User: I have a nanobody and want to learn what makes it better against its target, the polymerase beta nucleotidyltransferase domain-containing protein from Candidatus Bipolaricaulota.
Target sequence: MIESTPSLLLGPTVRHDGILARALGTAGAREGCSAQRFLADLRAGDPGAHSAFRYALAQEFCTYVSGLGSAFQAVYVYGSTMDGRTRPSSDVDIIAWVERKSDTVESLLWRLNRLLTQGYRTLTGCTSLRSLFDIHLVDNEDVELGRGYGSVIRSVWTAPVCLWRR
Starting nanobody: QVQLQESGGGSVQPGGSLTLSCAASGYIPSIAEIGWFRQAPGKENEGVAAIVTFDGFATYADSVKGRFTISRDNAKDTVYLRMNSLKPEDTAIYYCASKRPFSGSRREYDYWGQGTQVTVSS

Computed backbone of the complex, before any changes:
């Protein structure tokens, strides 16, 4: 019997095993091609395909965290995801704003990221990518006090892009 | 709080083998990765190998690839470094260290063991 890890979700469960498939379909549709053709472009290392896929993945991440209840305040995309220089080995830079950090939220997001990274390697053949998402978790105190990536959210001249806000 | 204890160090001749153990205790869910580091006299601390505890993803320094293998036994909360084909250059104090999920912007290893000596000499 395979023992499953207990769910720590605070709201309706979002099936994380479908995140890659949905992102693939969404990115393919936006590029005007089938999911099968889009996957072939990913496996060939096409920068446009990898950029489109990462944006779709970031959107699916937002959908996932929005289903976890009121803990999440906003999600931002930061760094190379926004400049279009995406390679199969590029991660997706995320700032996730929560009301308060907790071991439960941190462990859940970390486990999600590991599972998605494993699926990404299988899907694309890029076995060198250590982590699909580079998640920077900030809480209300970090933003208020300007600590770490909390200061990046408040920057007037290098602000990240807000993908989702409650 | 996390505590790490190394064991398995010792002296071997060139070409020999040793296996180091890093036993973790305390709040285990906070351990995302365990890494092995080494420091030879007069040299900087250098990373040797690391393993992600959840899925076993492992990385190695170029100087040890093919000779060293990092592995985990999550049931025993222990990480191993199997060192084969040892060279005098591998002589150092070996440390294990643990990294939390989301260890801030610095991404530092937060907890360190006390070290175990490995000596490779003829």
């Amino acid at each position: 019997m395979i023992e499953s890890t207990p769910s720590l979700l605070l709201g309706p469960t979002v099936r994380h095993d479908g995140i890659l498939a949905r992102a693939l379909g969404t990115a393919g549709a936006r590029e005007g091609c089938s999911a099968q053709r889009f996957l072939a472009d990913l496996r060939a290392g096409d920068p446009g395909a990898h950029s489109a896929f990462r944006y779709a993945l970031a959107q699916e991440f937002c959908t996932y965290v929005s289903g976890l209840g009121s803990a999440f305040q906003a999600v931002y995309v930061y760094g190379s995801t926004m400049d279009g220089r995406t390679r199969p080995s590029s991660d997706v830079d995320i700032i996730a704003w929560v009301e308060r950090k907790s071991d439960t939220v941190e462990s859940l997001l970390w486990r999600l990221n590991r599972l998605l990274t494993q699926g990404y390697r299988t899907l694309t053949g890029c076995t060198s990518l250590r982590s699909l998402f580079d998640i920077h978790l900030v809480d209300n105190e970090d933003v208020e006090l300007g600590r770490g990536y909390g200061s990046v959210i408040r920057s007037v001249w290098t602000a990240p892009v807000c993908l989702w806000r409650r | 709080q996390v505590q790490l204890q190394e064991s398995g160090g010792g002296s071997v001749q060139p070409g020999g083998s040793l296996t180091l153990s890093c036993a973790a205790s305390g709040y285990i869910p906070s351990i995302a990765e365990i890494g092995w580091f080494r420091q030879a006299p007069g040299k900087e601390n250098e990373g040797v190998a690391a393993i992600v505890t959840f899925d076993g993803f492992a990385t190695y320094a170029d100087s040890v690839k093919g000779r060293f293998t990092i592995s985990r036994d999550n049931a025993k909360d222990t990480v191993y470094l199997r060192m084969n084909s040892l060279k005098p250059e591998d002589t150092a104090i070996y440390y294990c260290a643990s990294k939390r999920p989301f260890s801030g912007s610095r991404r530092e290893y937060d907890y360190w063991g006390q070290g175990t000596q490995v000596t490779v000499s003829s």
How does the starting design sit?

Expert: All structures here are computed, and every change in binding is a prediction, not a measurement. Residues are numbered sequentially along each chain. In the model, the nanobody's three binding loops (CDRs) meet a target surface with a greasy patch around Trp110 and charged residues about it. From the binder, Phe54 in CDR2 lies against the target's Trp110, Arg111, Arg114 and Leu115, while Phe102 in CDR3 covers Glu106, Leu109, Trp110 and Ile135. Binder Glu33 (CDR1) forms a salt bridge with target Arg130, Asp55 (CDR2) with Arg114, and Arg107 (CDR3) with Asp134. Binder Lys99 sits near Arg130, a like charge.

User: Take V52D in CDR2 with P101R in CDR3. What happens?

Expert: This design underperforms the start in silico, so neither swap is kept. Val52 rested on the target's Trp110 and Arg114, and Pro101 on Trp110. The model gives no reliable placement for the new side chains. Asp52 may suit Arg114's charge but is a poor greasy partner for Trp110, which could explain the loss.

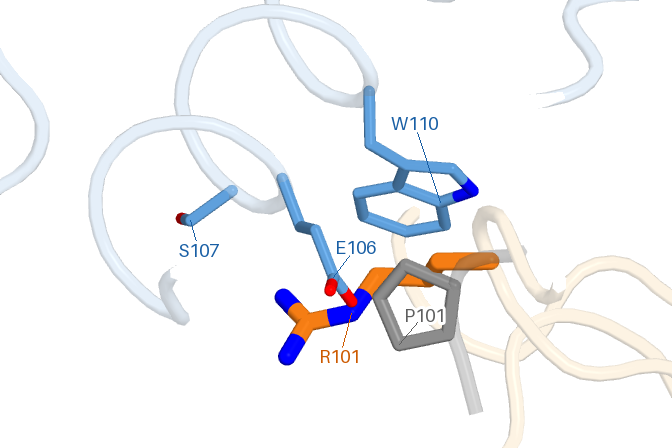
P101R near the target's Glu106, Ser107 and Trp110, with the old side chain gray, the new one orange and the target blue. The close-ups each come from a single predicted structure, whose polar contacts are dashed; a bond that most other predictions lack is treated as absent in the text.

User: What about P101R again, now with P29L and A32G in CDR1?

Expert: This trio is predicted to boost binding and becomes the best design so far. Arg101 forms a salt bridge with target Asp103 and lies against Ser107 and Trp110, where Pro101 met only Trp110. Gly32 gives up most of Ala32's contact with Trp110, and residue 29 has no steady contact before or after. The whole pose shifts, so credit can't be divided, but Arg's positive charge plausibly suits this acidic spot.

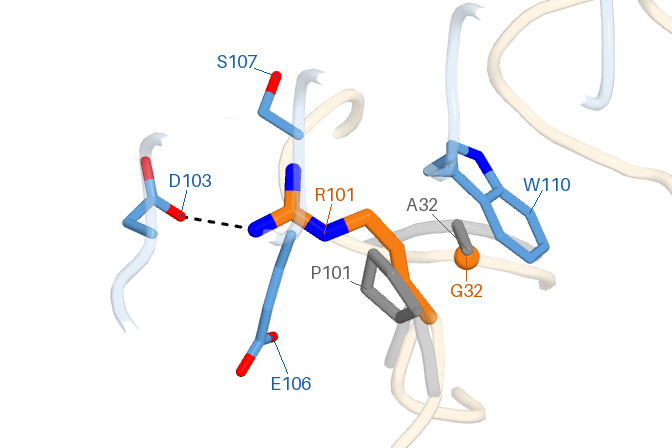
P101R and A32G beside the target's Asp103, Glu106, Ser107 and Trp110.

User: Now R101V and F102W, neighbors in CDR3?

Expert: It is expected to be a much weaker binder, and both swaps are dropped. Arg101 held target Asp103, and Phe102 covered Glu106, Leu109 and Trp110. The new contacts can't be read with confidence. Val has no charge to offer Asp103, a likely part of the loss; whether Trp102 also hurts is unclear.

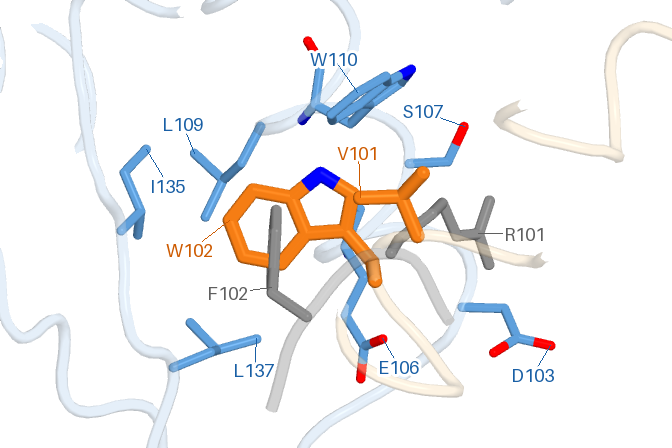
R101V and F102W in the region of the target's Asp103, Glu106, Leu109 and Trp110.

User: And G32W in CDR1 with R101M in CDR3?

Expert: This design underperforms the best design so far by a wide margin, so Gly32 and Arg101 stay. Gly32 only grazes target Trp110, while Arg101 pairs with Asp103. Neither replacement settles into a trustworthy position. Met is long but uncharged, so it can't keep the salt bridge; the bulk of Trp32 may add to the trouble.

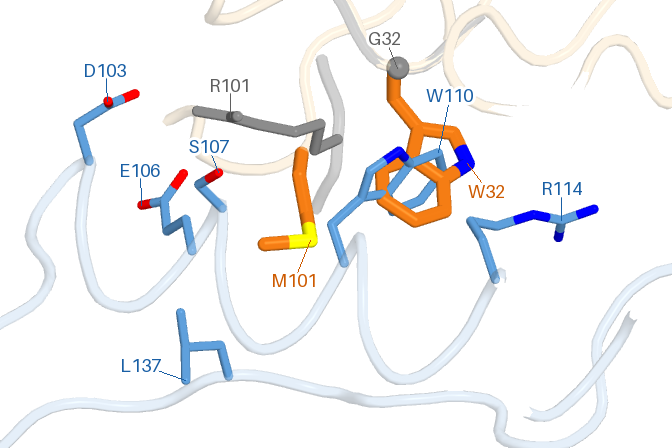
G32W and R101M, laid onto the earlier pose, near the target's Asp103, Ser107, Trp110 and Arg114.

User: Suppose CDR1 alone changes: I31L, G32A and I34V?

Expert: Binding is predicted to diminish greatly, and the best design so far is unchanged. Ile31 and Ile34 make no steady target contact, and Gly32 makes only a light one with Trp110. The new pose is unreliable, so the contacts don't explain so large a drop from such mild swaps.

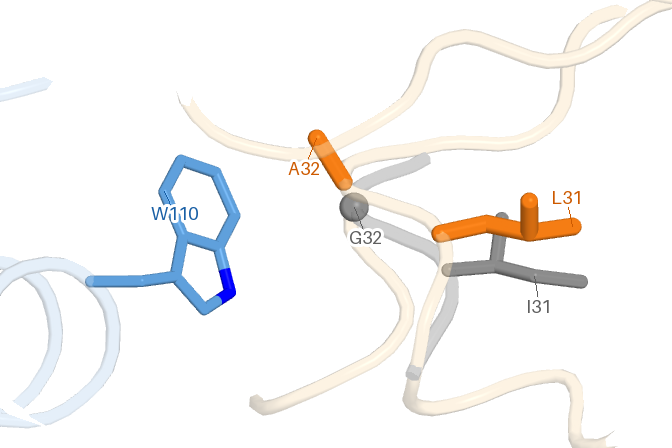
G32A and I31L near the target's Trp110.

User: What do E33W in CDR1 and G104S in CDR3 do?

Expert: They make a far weaker binder in the predictions, and neither is carried forward. Glu33 forms a salt bridge with target Arg130; Gly104 has just a slight contact with Tyr149. Where the new side chains rest is uncertain, but Trp33 has no negative charge for Arg130, which is a reasonable suspect.

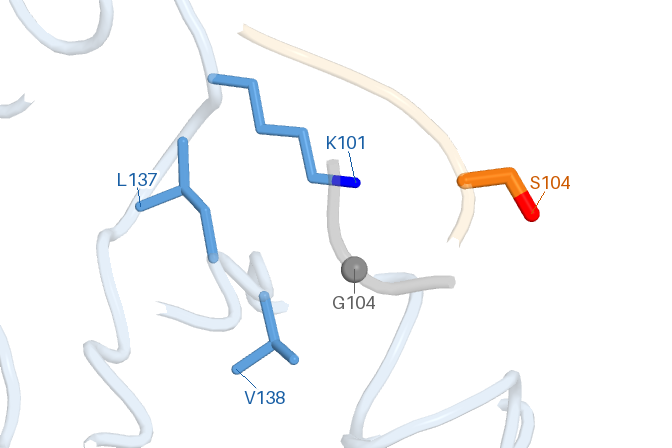
G104S, laid onto the earlier pose, near the target's Lys101, Leu137 and Val138.

User: Try F102K with G104N, both in CDR3.

Expert: This pair outperforms the best design so far in silico and replaces it. Lys102 gives up Phe102's contacts with target Leu109 and Trp110 but gains a salt bridge with Glu106. Asn104 now lies against His136 and pairs with Ile135, backbone to backbone. Nearby, binder Ser103 and Ser105 gain hydrogen bonds to Leu109's backbone and to Asp134. This fuller polar network may explain the gain, though the two swaps can't be separated.

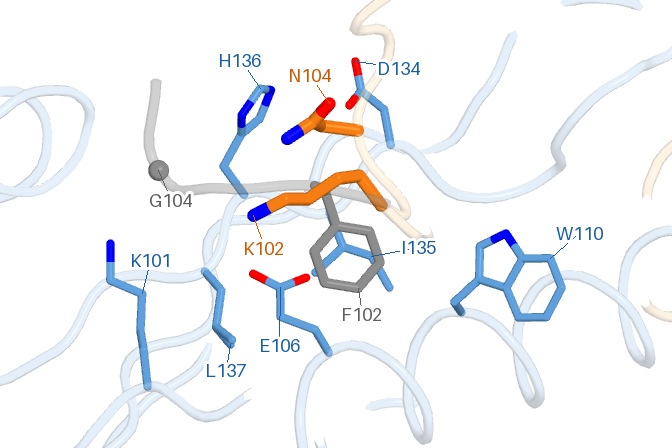
F102K and G104N near the target's Glu106, Trp110, Ile135 and His136.

User: How about F57L in CDR2 and S105Y in CDR3?

Expert: The result is expected to be a far weaker binder, so Phe57 and Ser105 remain. Phe57 lies on target Arg121 and Arg130, and Ser105 hydrogen-bonds to Asp134 through both backbone and side chain. The variant's own contacts are unclear. Tyr is much bulkier than Ser and may not fit beside Asp134, while Leu lacks Phe's aromatic ring.

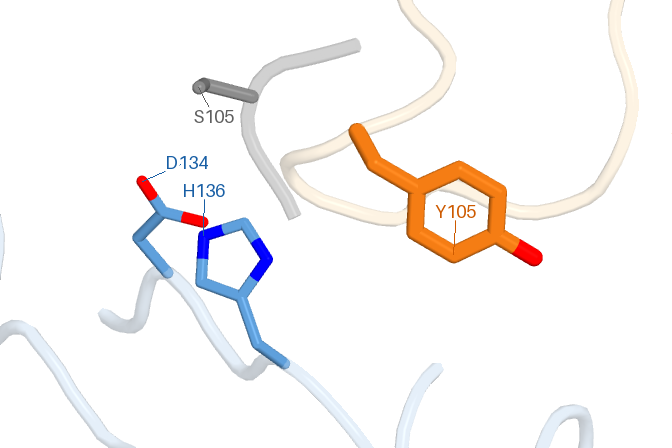
S105Y, laid onto the earlier pose, near the target's Asp134 and His136.

User: Next, V52F in CDR2 and K102F in CDR3, which returns residue 102 to Phe.

Expert: The predictions favor this design, now the best so far. Phe52 reaches target Trp110, Arg114 and Arg130, where Val52 met only Arg114. Phe102 trades Lys102's salt bridge with Glu106 for contact with Glu106, Leu109, Trp110 and Ile135. The pose shifts, and some contacts of binder Phe54 and Ser103 are lost. Added aromatic surface against Trp110 is a plausible reason, shared between the swaps.

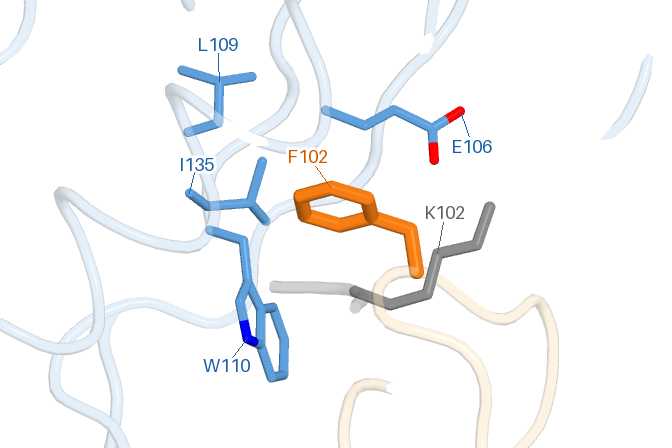
K102F near the target's Glu106, Leu109, Trp110 and Ile135.

User: What if E33D in CDR1 joins F54L and F57Y in CDR2?

Expert: That design falls far short of the best so far in silico, and all three swaps are discarded. Glu33 pairs with target Arg130, Phe54 touches Arg111, Arg114 and Leu115, and Phe57 rests on Arg121, Ser128 and Arg130. No dependable new contacts emerge. Asp keeps Glu's charge but is shorter, so it may not reach Arg130; the others could contribute too.

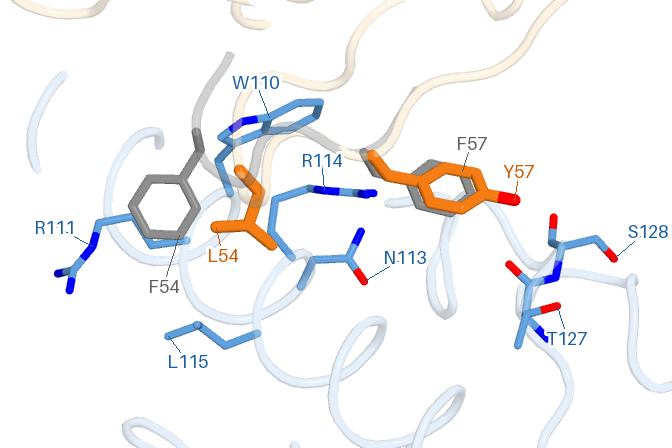
F54L and F57Y, laid onto the earlier pose, near the target's Arg111, Arg114, Leu115 and Ser128.

User: And F52L with F102L, one in CDR2 and one in CDR3?

Expert: Predicted binding drops sharply, so both Phe residues stay. Phe52 covers target Trp110, Arg114 and Arg130; Phe102 covers Glu106, Leu109, Trp110 and Ile135. The Leu versions have no clear placement. Leu is greasy but not aromatic, so losing two rings beside Trp110 may be the cost.

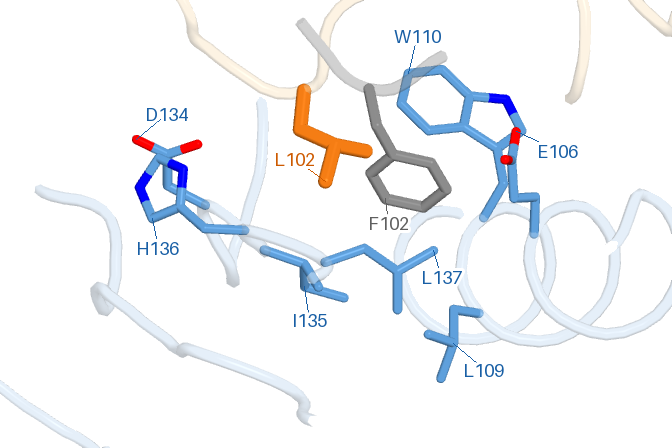
F102L, laid onto the earlier pose, near the target's Glu106, Leu109, Trp110 and Ile135.

User: Does R101I with N104G, both in CDR3, change much?

Expert: It is predicted to diminish binding, and the best design so far stands. Arg101 now forms its salt bridge with target Glu106 and also touches Trp110. Ile101 still meets Glu106, Ser107 and Trp110, but without the charge pairing, a likely reason for the loss. Residue 104 has no steady contact in either model. The pose also shifts, costing binder Thr59 its contacts with Arg130.

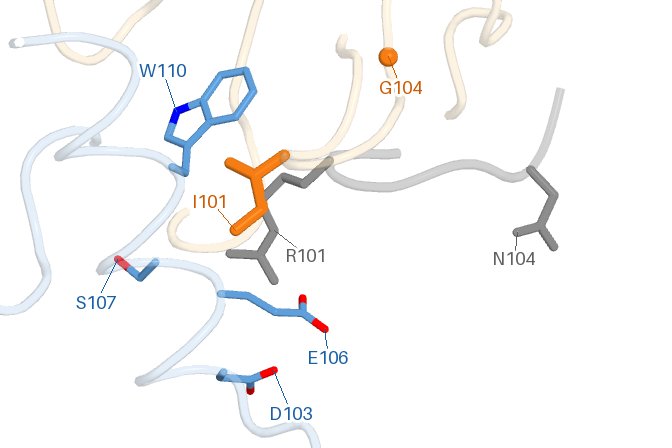
R101I and N104G near the target's Asp103, Glu106, Ser107 and Trp110.

User: Now F54D in CDR2 with F102S in CDR3?

Expert: This design is expected to be a stronger binder and takes over as the best so far. Asp54 forms a salt bridge with target Arg114, hydrogen-bonds to Gln118 and touches Trp110, replacing Phe54's contacts with Arg111, Arg114 and Leu115. Ser102 swaps Phe102's broad greasy contact for a hydrogen bond to Glu106. In the shifted pose, binder Arg100 gains a salt bridge with Asp103. Asp54's charge suits Arg114, though the gain belongs to the pair.

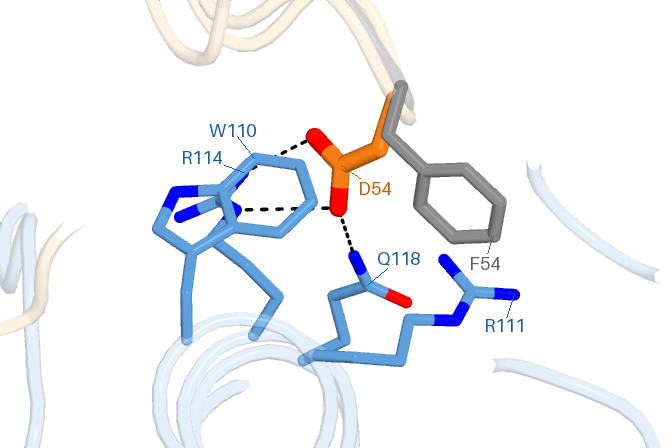
F54D near the target's Trp110, Arg111, Arg114 and Gln118, with the old binder laid onto the new pose.

User: What about R101Y and N104L in CDR3?

Expert: The pair is predicted to diminish binding greatly and goes no further. Arg101 lies on target Ser107 and Trp110, while Asn104 hydrogen-bonds to His136. The replacements' contacts are unresolved. Leu104 can't make a side-chain hydrogen bond to His136, which may matter; Tyr101's share is unknown.

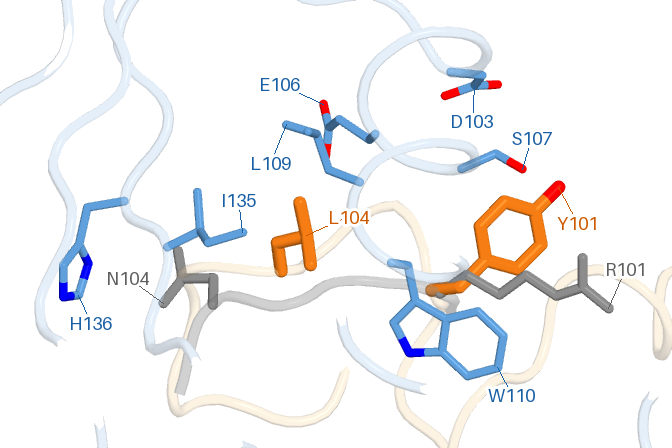
R101Y and N104L near the target's Ser107, Trp110, Ile135 and His136.

User: And G32T in CDR1 with S105L in CDR3?

Expert: It underperforms the best design so far heavily, so Gly32 and Ser105 are retained. Gly32 has only a faint contact with target Trp110, but Ser105 holds Asp134 through backbone and side chain. The new arrangement is uncertain. Leu105 has no polar group to hold Asp134, a probable weakness.

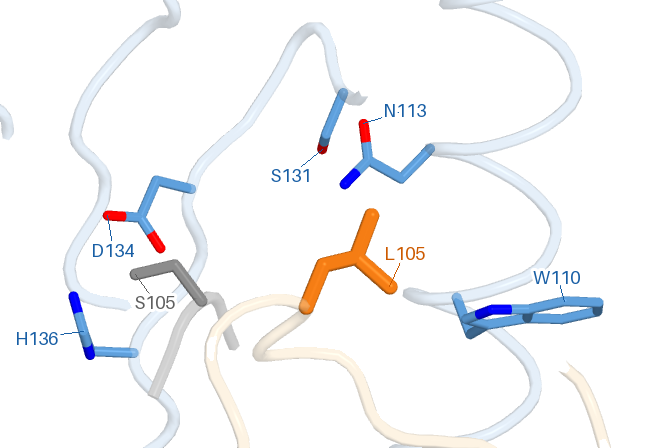
S105L near the target's Ser131, Asp134 and His136.

User: Then G32E, with S105I at the same CDR3 position?

Expert: This one is a weaker binder in the predictions, though not drastically, and is set aside. Glu32 gains a hydrogen bond to target Trp110. Ile105 keeps the backbone hydrogen bond to Asp134 and touches Asp91 and Ser131, but loses Ser105's side-chain bond. Binder Arg100 also loses its salt bridge with Asp103. A greasy side chain among acidic residues is a plausible mismatch.

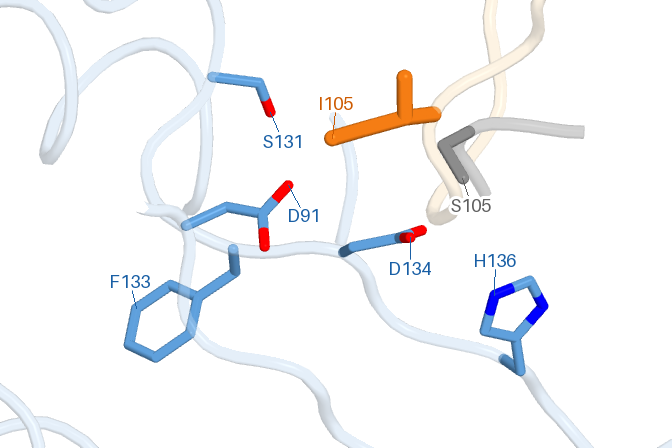
S105I near the target's Asp91, Ser131, Asp134 and His136.

User: What do S102N and R106K do in CDR3?

Expert: Together they make a much weaker binder in silico, and neither is adopted. Asn102 loses Ser102's hydrogen bond to target Glu106. Lys106 gains salt bridges with Asp91 and Asp134 but gives up Arg106's contacts with His136 and Tyr149. In the shifted pose, binder Asp54 also loses its salt bridge with Arg114 and its hydrogen bond to Gln118. The new charge pairs apparently don't repay those losses.

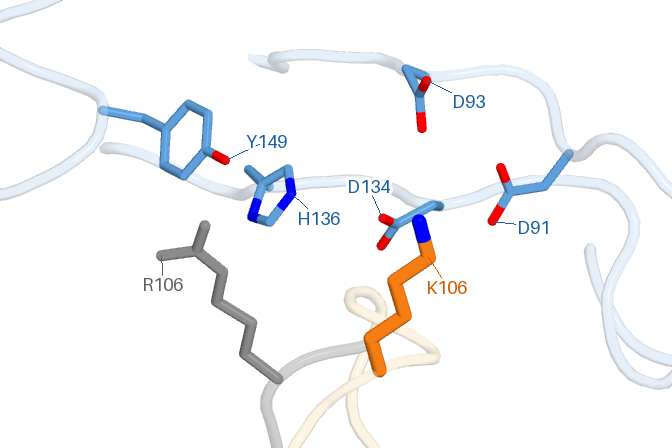
R106K near the target's Asp91, Asp134, His136 and Tyr149.

User: Finally, L29Y in CDR1, D55L in CDR2 and S103W in CDR3?

Expert: Predicted binding falls far below the best design so far, and all three are rejected. Leu29 has no steady contact, but Asp55 pairs with target Arg114 and Gln118, and Ser103 hydrogen-bonds to Leu109's backbone, Asn113 and Ile135. The new contacts can't be trusted. Leu55 lacks the charge for Arg114, and bulky Trp103 may not fit Ser103's place; either could be responsible.

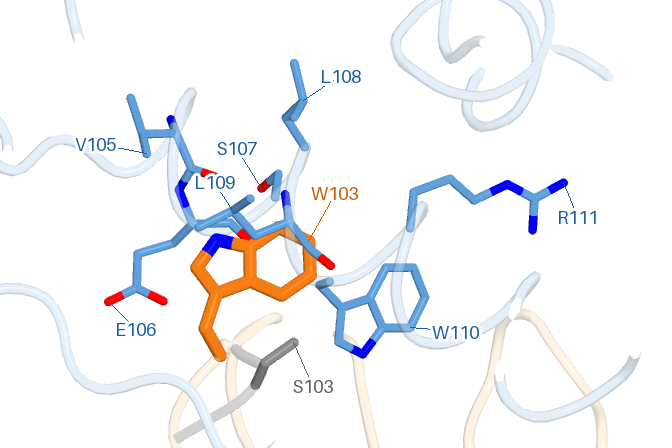
S103W, laid onto the earlier pose, near the target's Glu106, Leu109 and Trp110.

User: Which design ends up on top?

Expert: The one carrying F54D and F102S, built on the earlier gains. Compared with the start, it has P29L, A32G, V52F, F54D, P101R, F102S and G104N, and is predicted to bind far more strongly.
Final nanobody: QVQLQESGGGSVQPGGSLTLSCAASGYILSIGEIGWFRQAPGKENEGVAAIFTDDGFATYADSVKGRFTISRDNAKDTVYLRMNSLKPEDTAIYYCASKRRSSNSRREYDYWGQGTQVTVSS

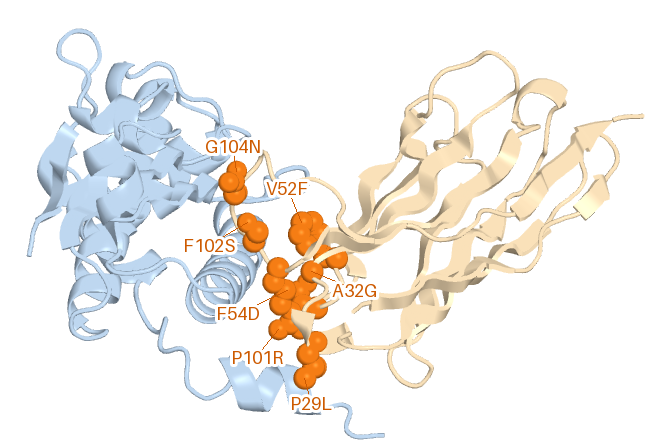
The whole final complex, with the target pale blue, the binder pale orange and the side chains that differ from the start as orange spheres.

User: So what does this target want from a binder?

Expert: The predictions favor negative charge facing the target's Arg114 and Arg130: Asp54 and Asp55 for the first, Glu33 for the second. Around them, aromatic Phe52 and Phe57 lie over the arginines, and the Leu versions fare badly, though always alongside other swaps.

In CDR3, they favor Arg at 100 and 101 near Asp103, Ser107 and Trp110. Every replacement tried for Arg101 loses, again in company. Small polar residues suit the next stretch: Ser103 and Ser105 hydrogen-bond around Leu109, Asn113 and Asp134, Asn104 reaches His136, and Arg106 holds His136 and Tyr149. Bulky or greasy swaps at 103 to 105 all appear in losing designs. Position 102 is less settled, since Phe, Lys and Ser each feature in a gain; Ser is the final choice.

Gly32 is best left alone: Trp, Ala, Thr and Glu all come with losses, for reasons the contacts don't show. Above all, the predictions advise against giving up a charge pair or a snug small residue for grease or bulk.